Engineer: The binder covers a patch of helices, with neighbouring strands and loops, on a lipocalin-like domain-containing protein from Flavobacterium.

The target sequence is: MKYLISIAFLFLTINVKSQNQSKDQIVGDWKVTNVIVKSTDKNKIDLANSFKNSIFSFKPNDYFSFTSAEKSKLIMMVVEQLKNKKWLFEEKSQTIRIGSAKDSYSIMFILPKIENNKASFEIGETEINLELIKI

The starting minibinder, our current lead, is: MKKISLFFLKIEIAIKVARRLGFDIDDDDDDDDDDDDDDDDEEDDNVTFMFLYKKISAIMDRIEANGADSLEALLEYLDQ

Structure prediction before any mutation:
């Protein structure tokens, strides 16, 4: 009797975890390898493309950094806006929020989908989708 | 009317202001002449641009603090 209850609880736990991502899956360094943008606006296309080869770094204690080896004016503006920001993960909405307590973590929103060492990041309220690998 | 994140709204405004001031934002790689004029100009141009961007960003922060949708209105004006 008691083993059946334990097995059932274990199955329930496994099923719940398979539906959601956790903060631990996000921690690490992620390099953008591909960019997908559905907009026809040239500025948005150029901004989206500037993310290629950039790195999103999520540390365990809310430290965040964003870096790129490229020196375009577009990516330099992105780097500057994300400088000295932190991150948190809202599990209920499955959303990475980048910012600080002062701005209520509202600088950038990311909807991640992670599968092993590959990810896609949908950048919230844009039309920019990134494909990434964990490095 | 789609909502634009504040992050990208600021970048859009900065692009349009900088183009009106004569900056080449696209950083077009078609300039594959590598070039005949030993050109430090791109580095100096980027330094000048980032100085300008920081000032524009501070102004945009003050505009945003003065009213909802103020930056969206500025973007619409710049698109005329």
């Amino acid at each position: 009797m008691k083993y059946l209850i334990s097995i059932a609880f274990l199955f329930l736990t496994i099923n719940v975890k398979s539906q959601n991502q956790s903060k631990d899956q996000i921690v690490g360094d992620w390099k953008v390898t591909n960019v997908i943008v559905k907009s026809t606006d040239k500025n948005k296309i150029d901004l989206a493309n500037s993310f290629k080869n950039s790195i999103f770094s999520f540390k365990p204690n809310d430290y965040f950094s964003f870096t790129s080896a490229e020196k375009s004016k577009l990516i330099m503006m992105v780097v500057e806006q994300l400088k000295n920001k932190k991150w948190l993960f809202e599990e209920k909405s499955q959303t990475i929020r980048i910012g600080s307590a002062k701005d209520s973590y509202s600088i950038m929103f990311i909807l991640p989908k992670i599968e092993n060492n590959k990810a896609s990041f949908e950048i919230g309220e844009t039309e920019i989708n990134l494909e990434l690998i964990k490095i | 009317m789609k909502k634009i994140s504040l992050f990208f709204l600021k970048i859009e405004i900065a692009i349009k202001v900088a183009r009106r001031l004569g900056f080449d934002i696209d950083d077009d790689d078609d300039d594959d002449d590598d070039d005949d004029d030993d050109d430090d100009d791109e580095e100096d141009d980027n330094v000048t641009f980032m100085f300008l961007y920081k000032k524009i960003s501070a102004i945009m922060d003050r505009i945003e603090a003065n009213g909802a949708d103020s930056l969206e209105a500025l973007l619409e004006y710049l698109d005329q």

Analyst: Its two helices and connecting loop meet hydrophobic side chains bordered by polar ones. All structures and binding effects here are computed predictions, not laboratory measurements.

Engineer: Binder Ile11, in the first helix, packs against target Leu47, Met77 and Val78. Does I11L bind more strongly or more weakly?

Analyst: More weakly, by prediction. Leucine misses Val78, and binder Asn46 loses its hydrogen bond to the target's Lys71 backbone. Isoleucine's branching probably fits this hydrophobic patch better.

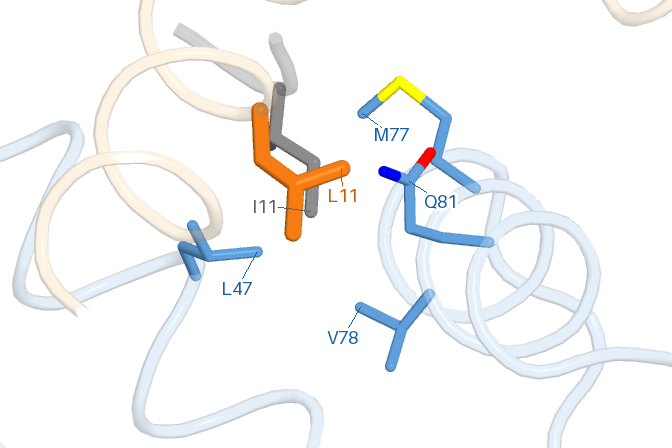
I11L beside target Leu47, Met77 and Val78, with the old side chain gray, the new one orange and target residues blue. Here and below, any dashes link polar atoms that lie close in one sampled model; the text goes by what most predictions agree on, which may be fewer bonds.

Engineer: Phe8 rests on target Leu47, Thr126 and Ile128. Asn46, in the second helix, hydrogen-bonds to target Lys71 and Lys73 and touches Met76. Would F8K/N46T leave binding unaffected?

Analyst: No, predicted binding drops. Lys8 trades the ring's contacts for packing and a hydrogen bond at target Glu125, while Thr46 only grazes the lysines. Either loss could be responsible.

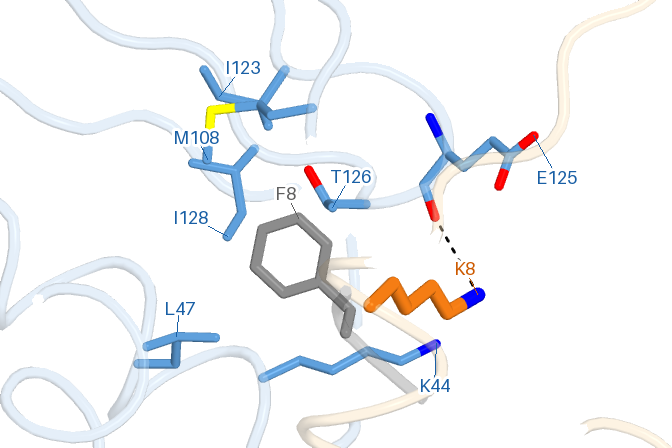
F8K among target Leu47, Glu125, Thr126 and Ile128.

Engineer: Phe7 contacts target Val78, Gln81 and Met108. Tyr53 lies against target Met77 and Glu80 and hydrogen-bonds to Gln81. How does F7I/Y53R affect the bound state?

Analyst: It is predicted to be destabilised, with no reliable placement of the binder. Removing both aromatic rings may cost packing, but their effects cannot be separated.

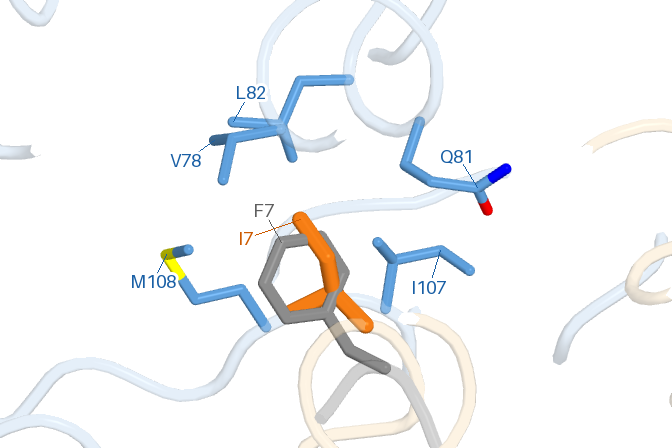
F7I near target Val78, Gln81 and Met108.

Engineer: Glu12 sits near the like-charged target Asp41, and Glu64 has no lasting contact. Is E12Q/E64Q beneficial?

Analyst: No, it is inconsequential in the model. Neutral Gln12 brushes Asp41, Gln64 stays unengaged, and binder Ile15 leaves target Asn43. The repulsion may have cost little.

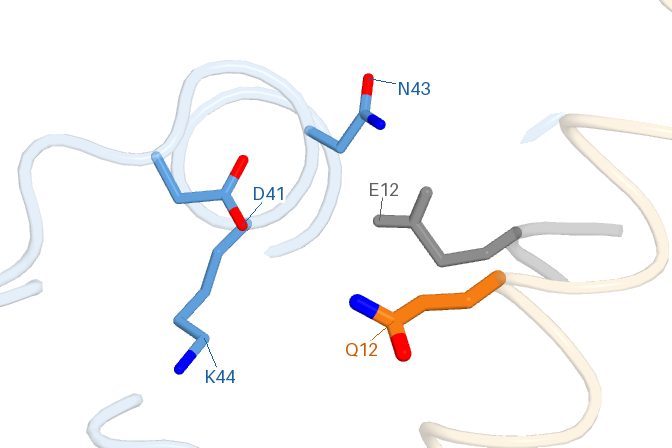
E12Q near target Asp41 and Asn43.

Engineer: F8N/D26Y replaces the ring on target Leu47 and a loop aspartate near target Asp46. Help, hindrance or neither?

Analyst: A predicted hindrance. Tyr26 reaches target Leu74, but Asn8 keeps only Thr126. Losing hydrophobic cover at position 8 plausibly outweighs the relief of like charges.

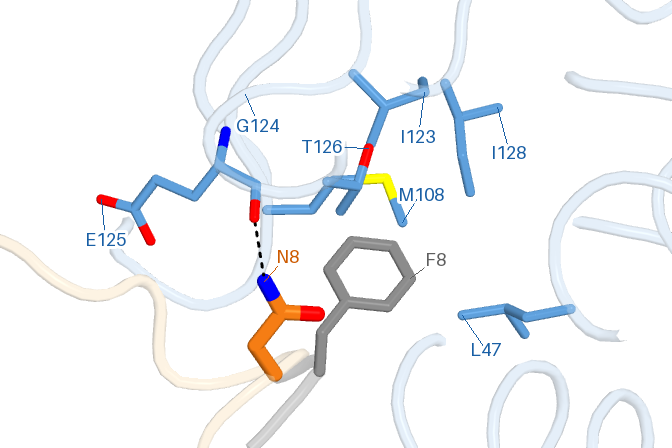
F8N near target Leu47, Thr126 and Ile128.

Engineer: Ala14 grazes target Met77, and the loop's Asp27 grazes target Ser72. Is A14F/D27I stronger or weaker?

Analyst: Neither; computed binding is about equal. Phe14 packs against Met77, and Ile27 against target Asp46 and Leu74. The added contacts do not explain the lack of gain.

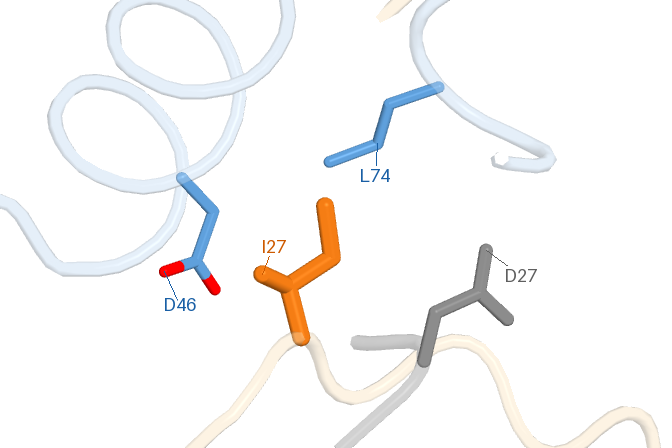
D27I beside target Asp46 and Leu74, with the old binder laid onto the new pose.

Engineer: Lys3 and Ile4, in the N-terminal tail, skim target Glu125. Would K3R/I4V leave binding unchanged?

Analyst: Essentially yes, the model says. Arg3 forms a salt bridge with Glu125, which Val4 still skims. A charge pair on a presumably mobile tail may be worth little.

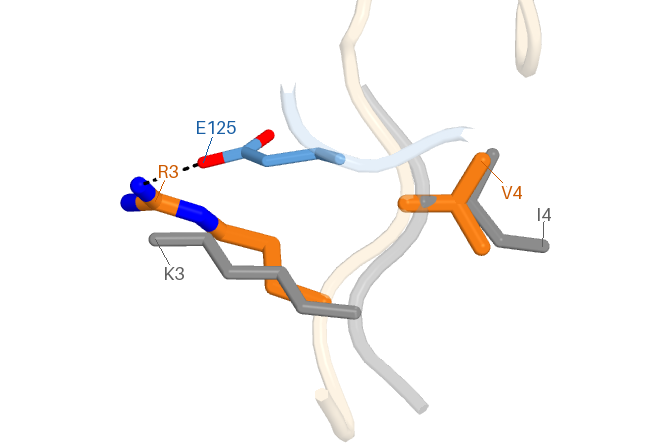
K3R/I4V beside target Glu125.

Engineer: Lys10, in the first helix, lies against target Gln81. What does K10E do to the bound state?

Analyst: It is greatly destabilised in the prediction, and the binder's position becomes uncertain. Reversing the charge may be unfavourable near target Glu80, though no modelled contact establishes that.

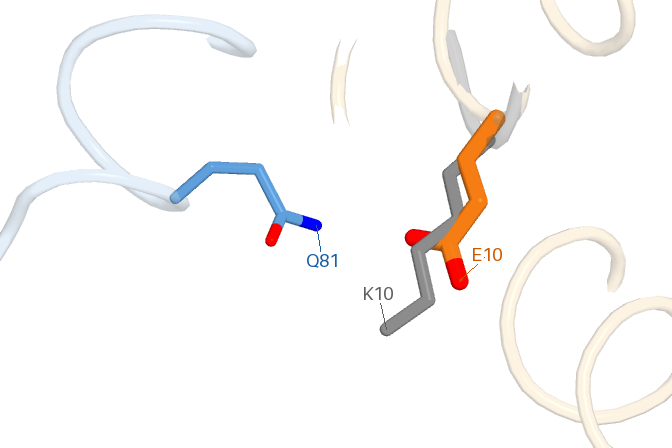
K10E beside target Gln81.

Engineer: F7Y adds a hydroxyl to the ring lying on target Val78, Gln81 and Met108. Is that beneficial?

Analyst: No, it is predicted to be severely detrimental, leaving no trustworthy bound arrangement. This largely hydrophobic site may lack room or a hydrogen-bond partner for the hydroxyl.

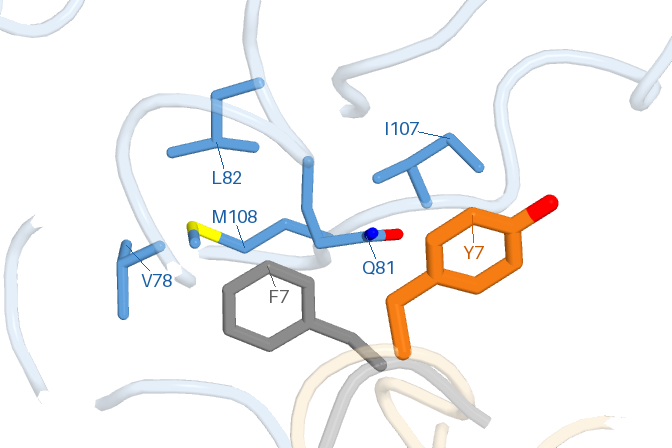
F7Y among target Val78, Gln81 and Met108.

Engineer: In the tail, Lys2 has no stable contact, and Ser5 brushes target Gly124, Glu125 and Thr126. Your verdict on K2R/S5Y?

Analyst: A hindrance, as modelled. Neither new residue holds the target, and the binder shifts, separating its Lys10 from target Gln81 and its Ile15 from target Asn43. Tyrosine may fit poorly here, though it is not isolated.

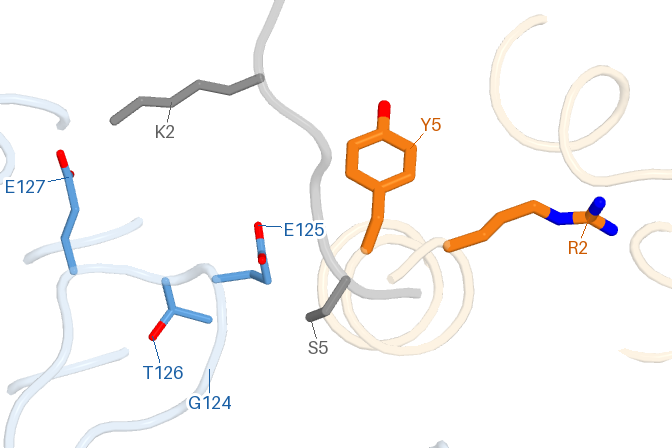
K2R/S5Y with target Gly124, Glu125 and Thr126.

Engineer: F7Y/R19Q changes that same Phe7 ring and the arginine hydrogen-bonded to target Asn43. Stronger or weaker?

Analyst: Far weaker, by prediction, without a dependable pose. F7Y did that alone, so this says little about Arg19.

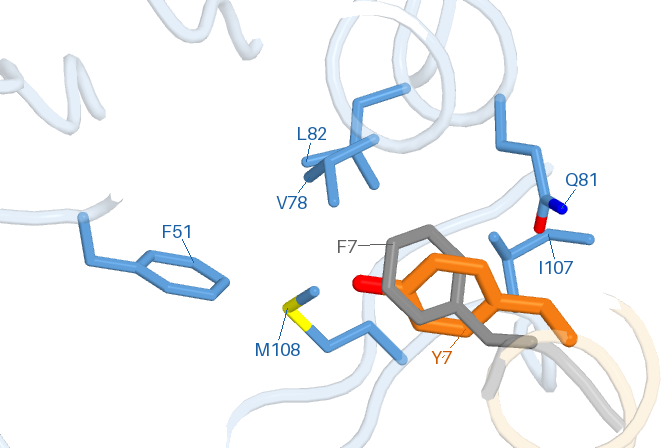
F7Y near target Phe51, Val78 and Met108.

Engineer: Besides its ring contacts, Phe7 has a backbone hydrogen bond with target Gln81. Would F7Q leave binding unaffected?

Analyst: No, modelled binding falls. Gln7 keeps that bond and adds another to Gln81, but loses the packing on target Val78 and Met108. Polar bonding apparently cannot replace phenylalanine's hydrophobic fit.

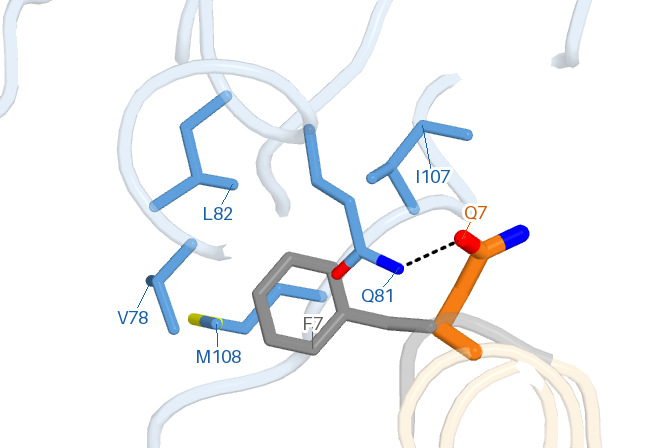
F7Q among target Val78, Gln81 and Met108.

Engineer: How does K3R alone, at the lysine skimming target Glu125, affect the bound state?

Analyst: It is about unaltered in the prediction. Arg3 finds no persistent partner this time, suggesting that the earlier salt bridge is fragile.

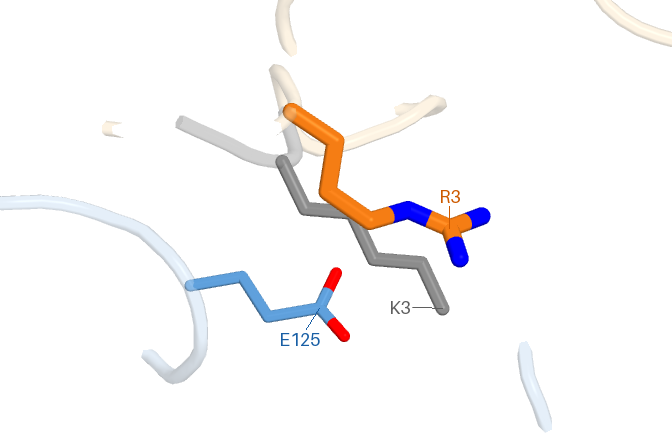
K3R with target Glu125.

Engineer: K10R substitutes another positive residue for the lysine against target Gln81. Is it beneficial?

Analyst: No, the computed effect is negligible, although Arg10 only brushes Gln81. Taken with K10E, this suggests that charge matters more here than exact packing.

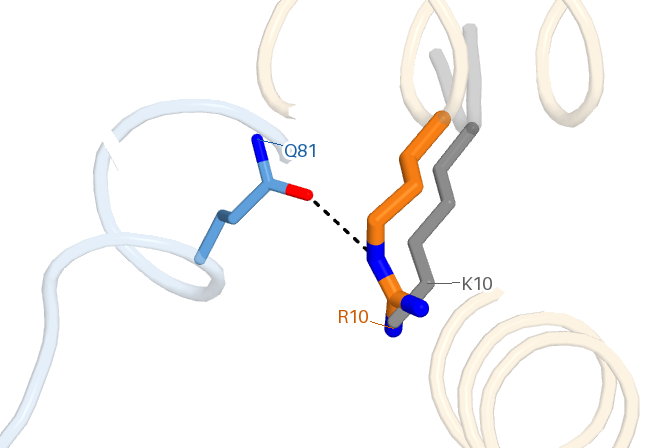
K10R beside target Gln81.

Engineer: F8Y/D27T alters the ring on target Leu47, Thr126 and Ile128, and the aspartate grazing target Ser72. Help, hindrance or neither?

Analyst: A predicted help, making this the current lead. Tyr8 packs against target Lys44 and Leu47. Thr27 touches target Leu74 and Asp46, hydrogen-bonding to the latter. Keeping a ring while giving that acid a donor probably suits this edge, but neither mutation earns sole credit.

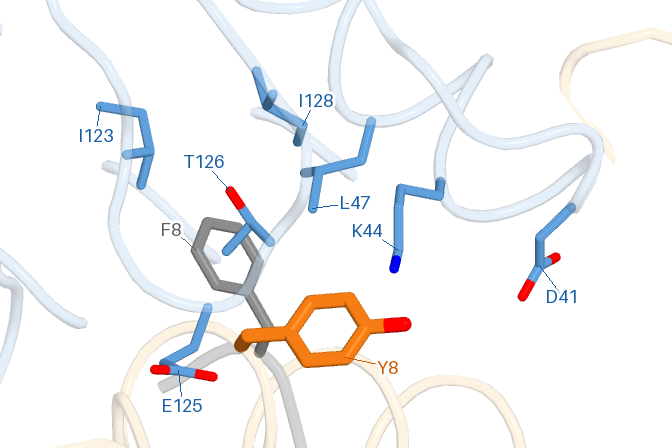
F8Y near target Lys44, Leu47 and Thr126.

Engineer: In this lead's second helix, Glu43 forms a salt bridge with target Lys71, and Phe49 rests on target Lys73 and Met77. Is E43L/F49Y stronger or weaker?

Analyst: Much weaker, the model predicts. Leu43 loses the bridge, Tyr49 keeps only Lys73, and binder Asn46 lets go of target Lys71, Lys73 and Met76. Either mutation could have loosened this helix's hold.

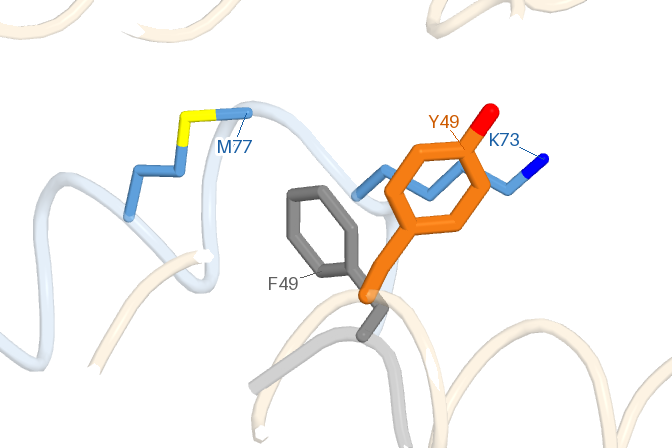
F49Y beside target Lys73 and Met77.

Engineer: Ser5 now packs against target Glu125. Would S5L leave binding unchanged?

Analyst: No, expected binding drops. Leu5 exchanges Glu125 for target Phe109, so simply reaching that ring seems insufficient.

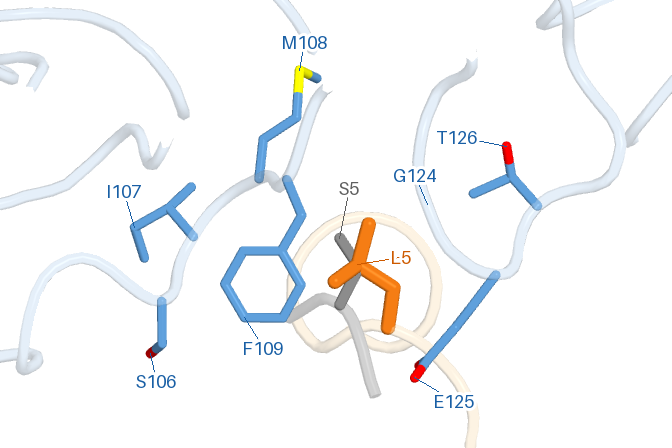
S5L near target Phe109 and Glu125.

Engineer: Met1 has no settled contact, while Ser5 lies on target Glu125. How does M1S/S5P affect the bound state?

Analyst: It is predicted to be stabilised, and this becomes the current lead. Ser1 merely grazes Glu125, whereas Pro5 packs against target Phe109, Glu125 and Thr126. Binder Leu6 gains backbone hydrogen bonds with target Ser106 and Ile107, while binder Phe7 leaves target Val78. Proline's rigidity may position the backbone for that pairing, though it is not isolated.

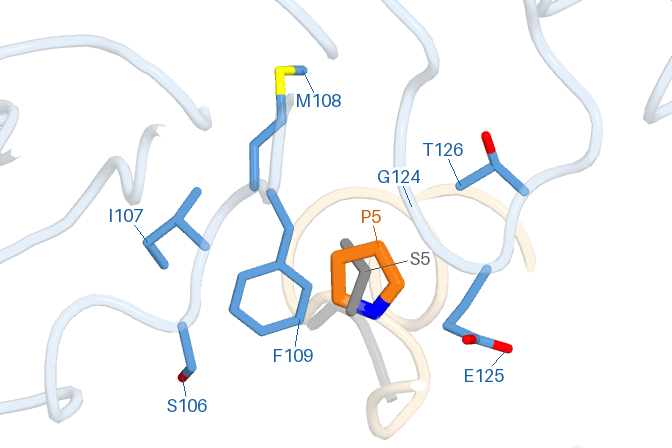
S5P near target Ile107, Phe109, Glu125 and Thr126.

Engineer: Ala14, in the first helix, has only a light touch on target Met77. Is A14G beneficial?

Analyst: Yes, by prediction, so it is carried forward. Gly14 still only grazes Met77, and binder Phe7, Ile11 and Ile15 each shed some packing. The contacts do not explain the gain, and glycine usually destabilises helices.

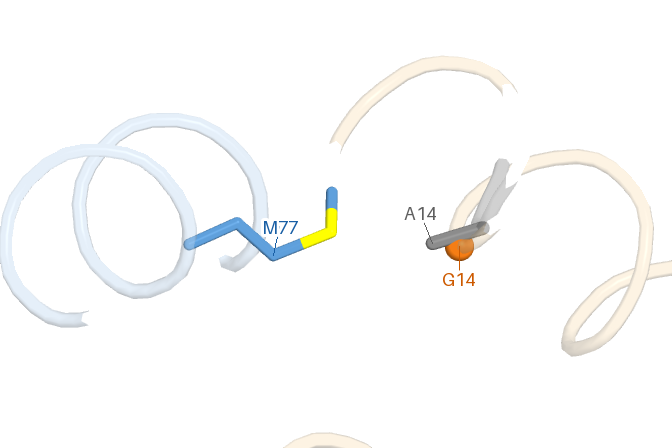
A14G beside target Met77.

Engineer: Which design is best overall?

Analyst: The one carrying M1S/S5P/F8Y/A14G/D27T, predicted to bind far better than the start, with a confidently modelled interface.

Its sequence is: SKKIPLFYLKIEIGIKVARRLGFDIDTDDDDDDDDDDDDDDEEDDNVTFMFLYKKISAIMDRIEANGADSLEALLEYLDQ

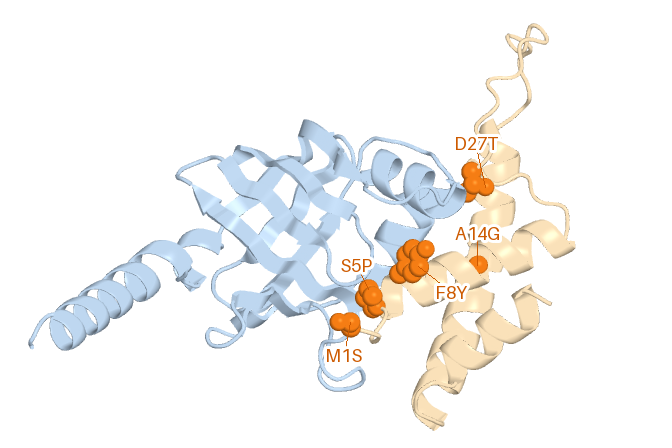
The final complex, with the target pale blue, the binder pale orange and side chains that differ from the start as orange spheres.

Engineer: What does this target want from a binder?

Analyst: The predictions favour a well-fitted hydrophobic centre. Binder Phe7 finishes against target Phe51, Ile107, Met108, Ile123 and Thr126, and Ile11 against target Leu47, Met77 and Val78. They also favour an aromatic ring at position 8 and a positive residue at 10. On the second helix, binder Phe49 and Tyr53 cover target Met77 while Asn46 hydrogen-bonds to target Lys71 and Lys73, though these positions changed only in paired mutations.

At the edges, the favoured combination has Pro5 on target Phe109, backbone pairing from binder residues 6 and 7 to target Ile107, a small neutral Thr27 beside target Asp46, and glycine at 14. The predictions argue against tyrosine or glutamine at 7, glutamate at 10, leucine at 5 or 11, and treating extra contacts alone as evidence of tighter binding.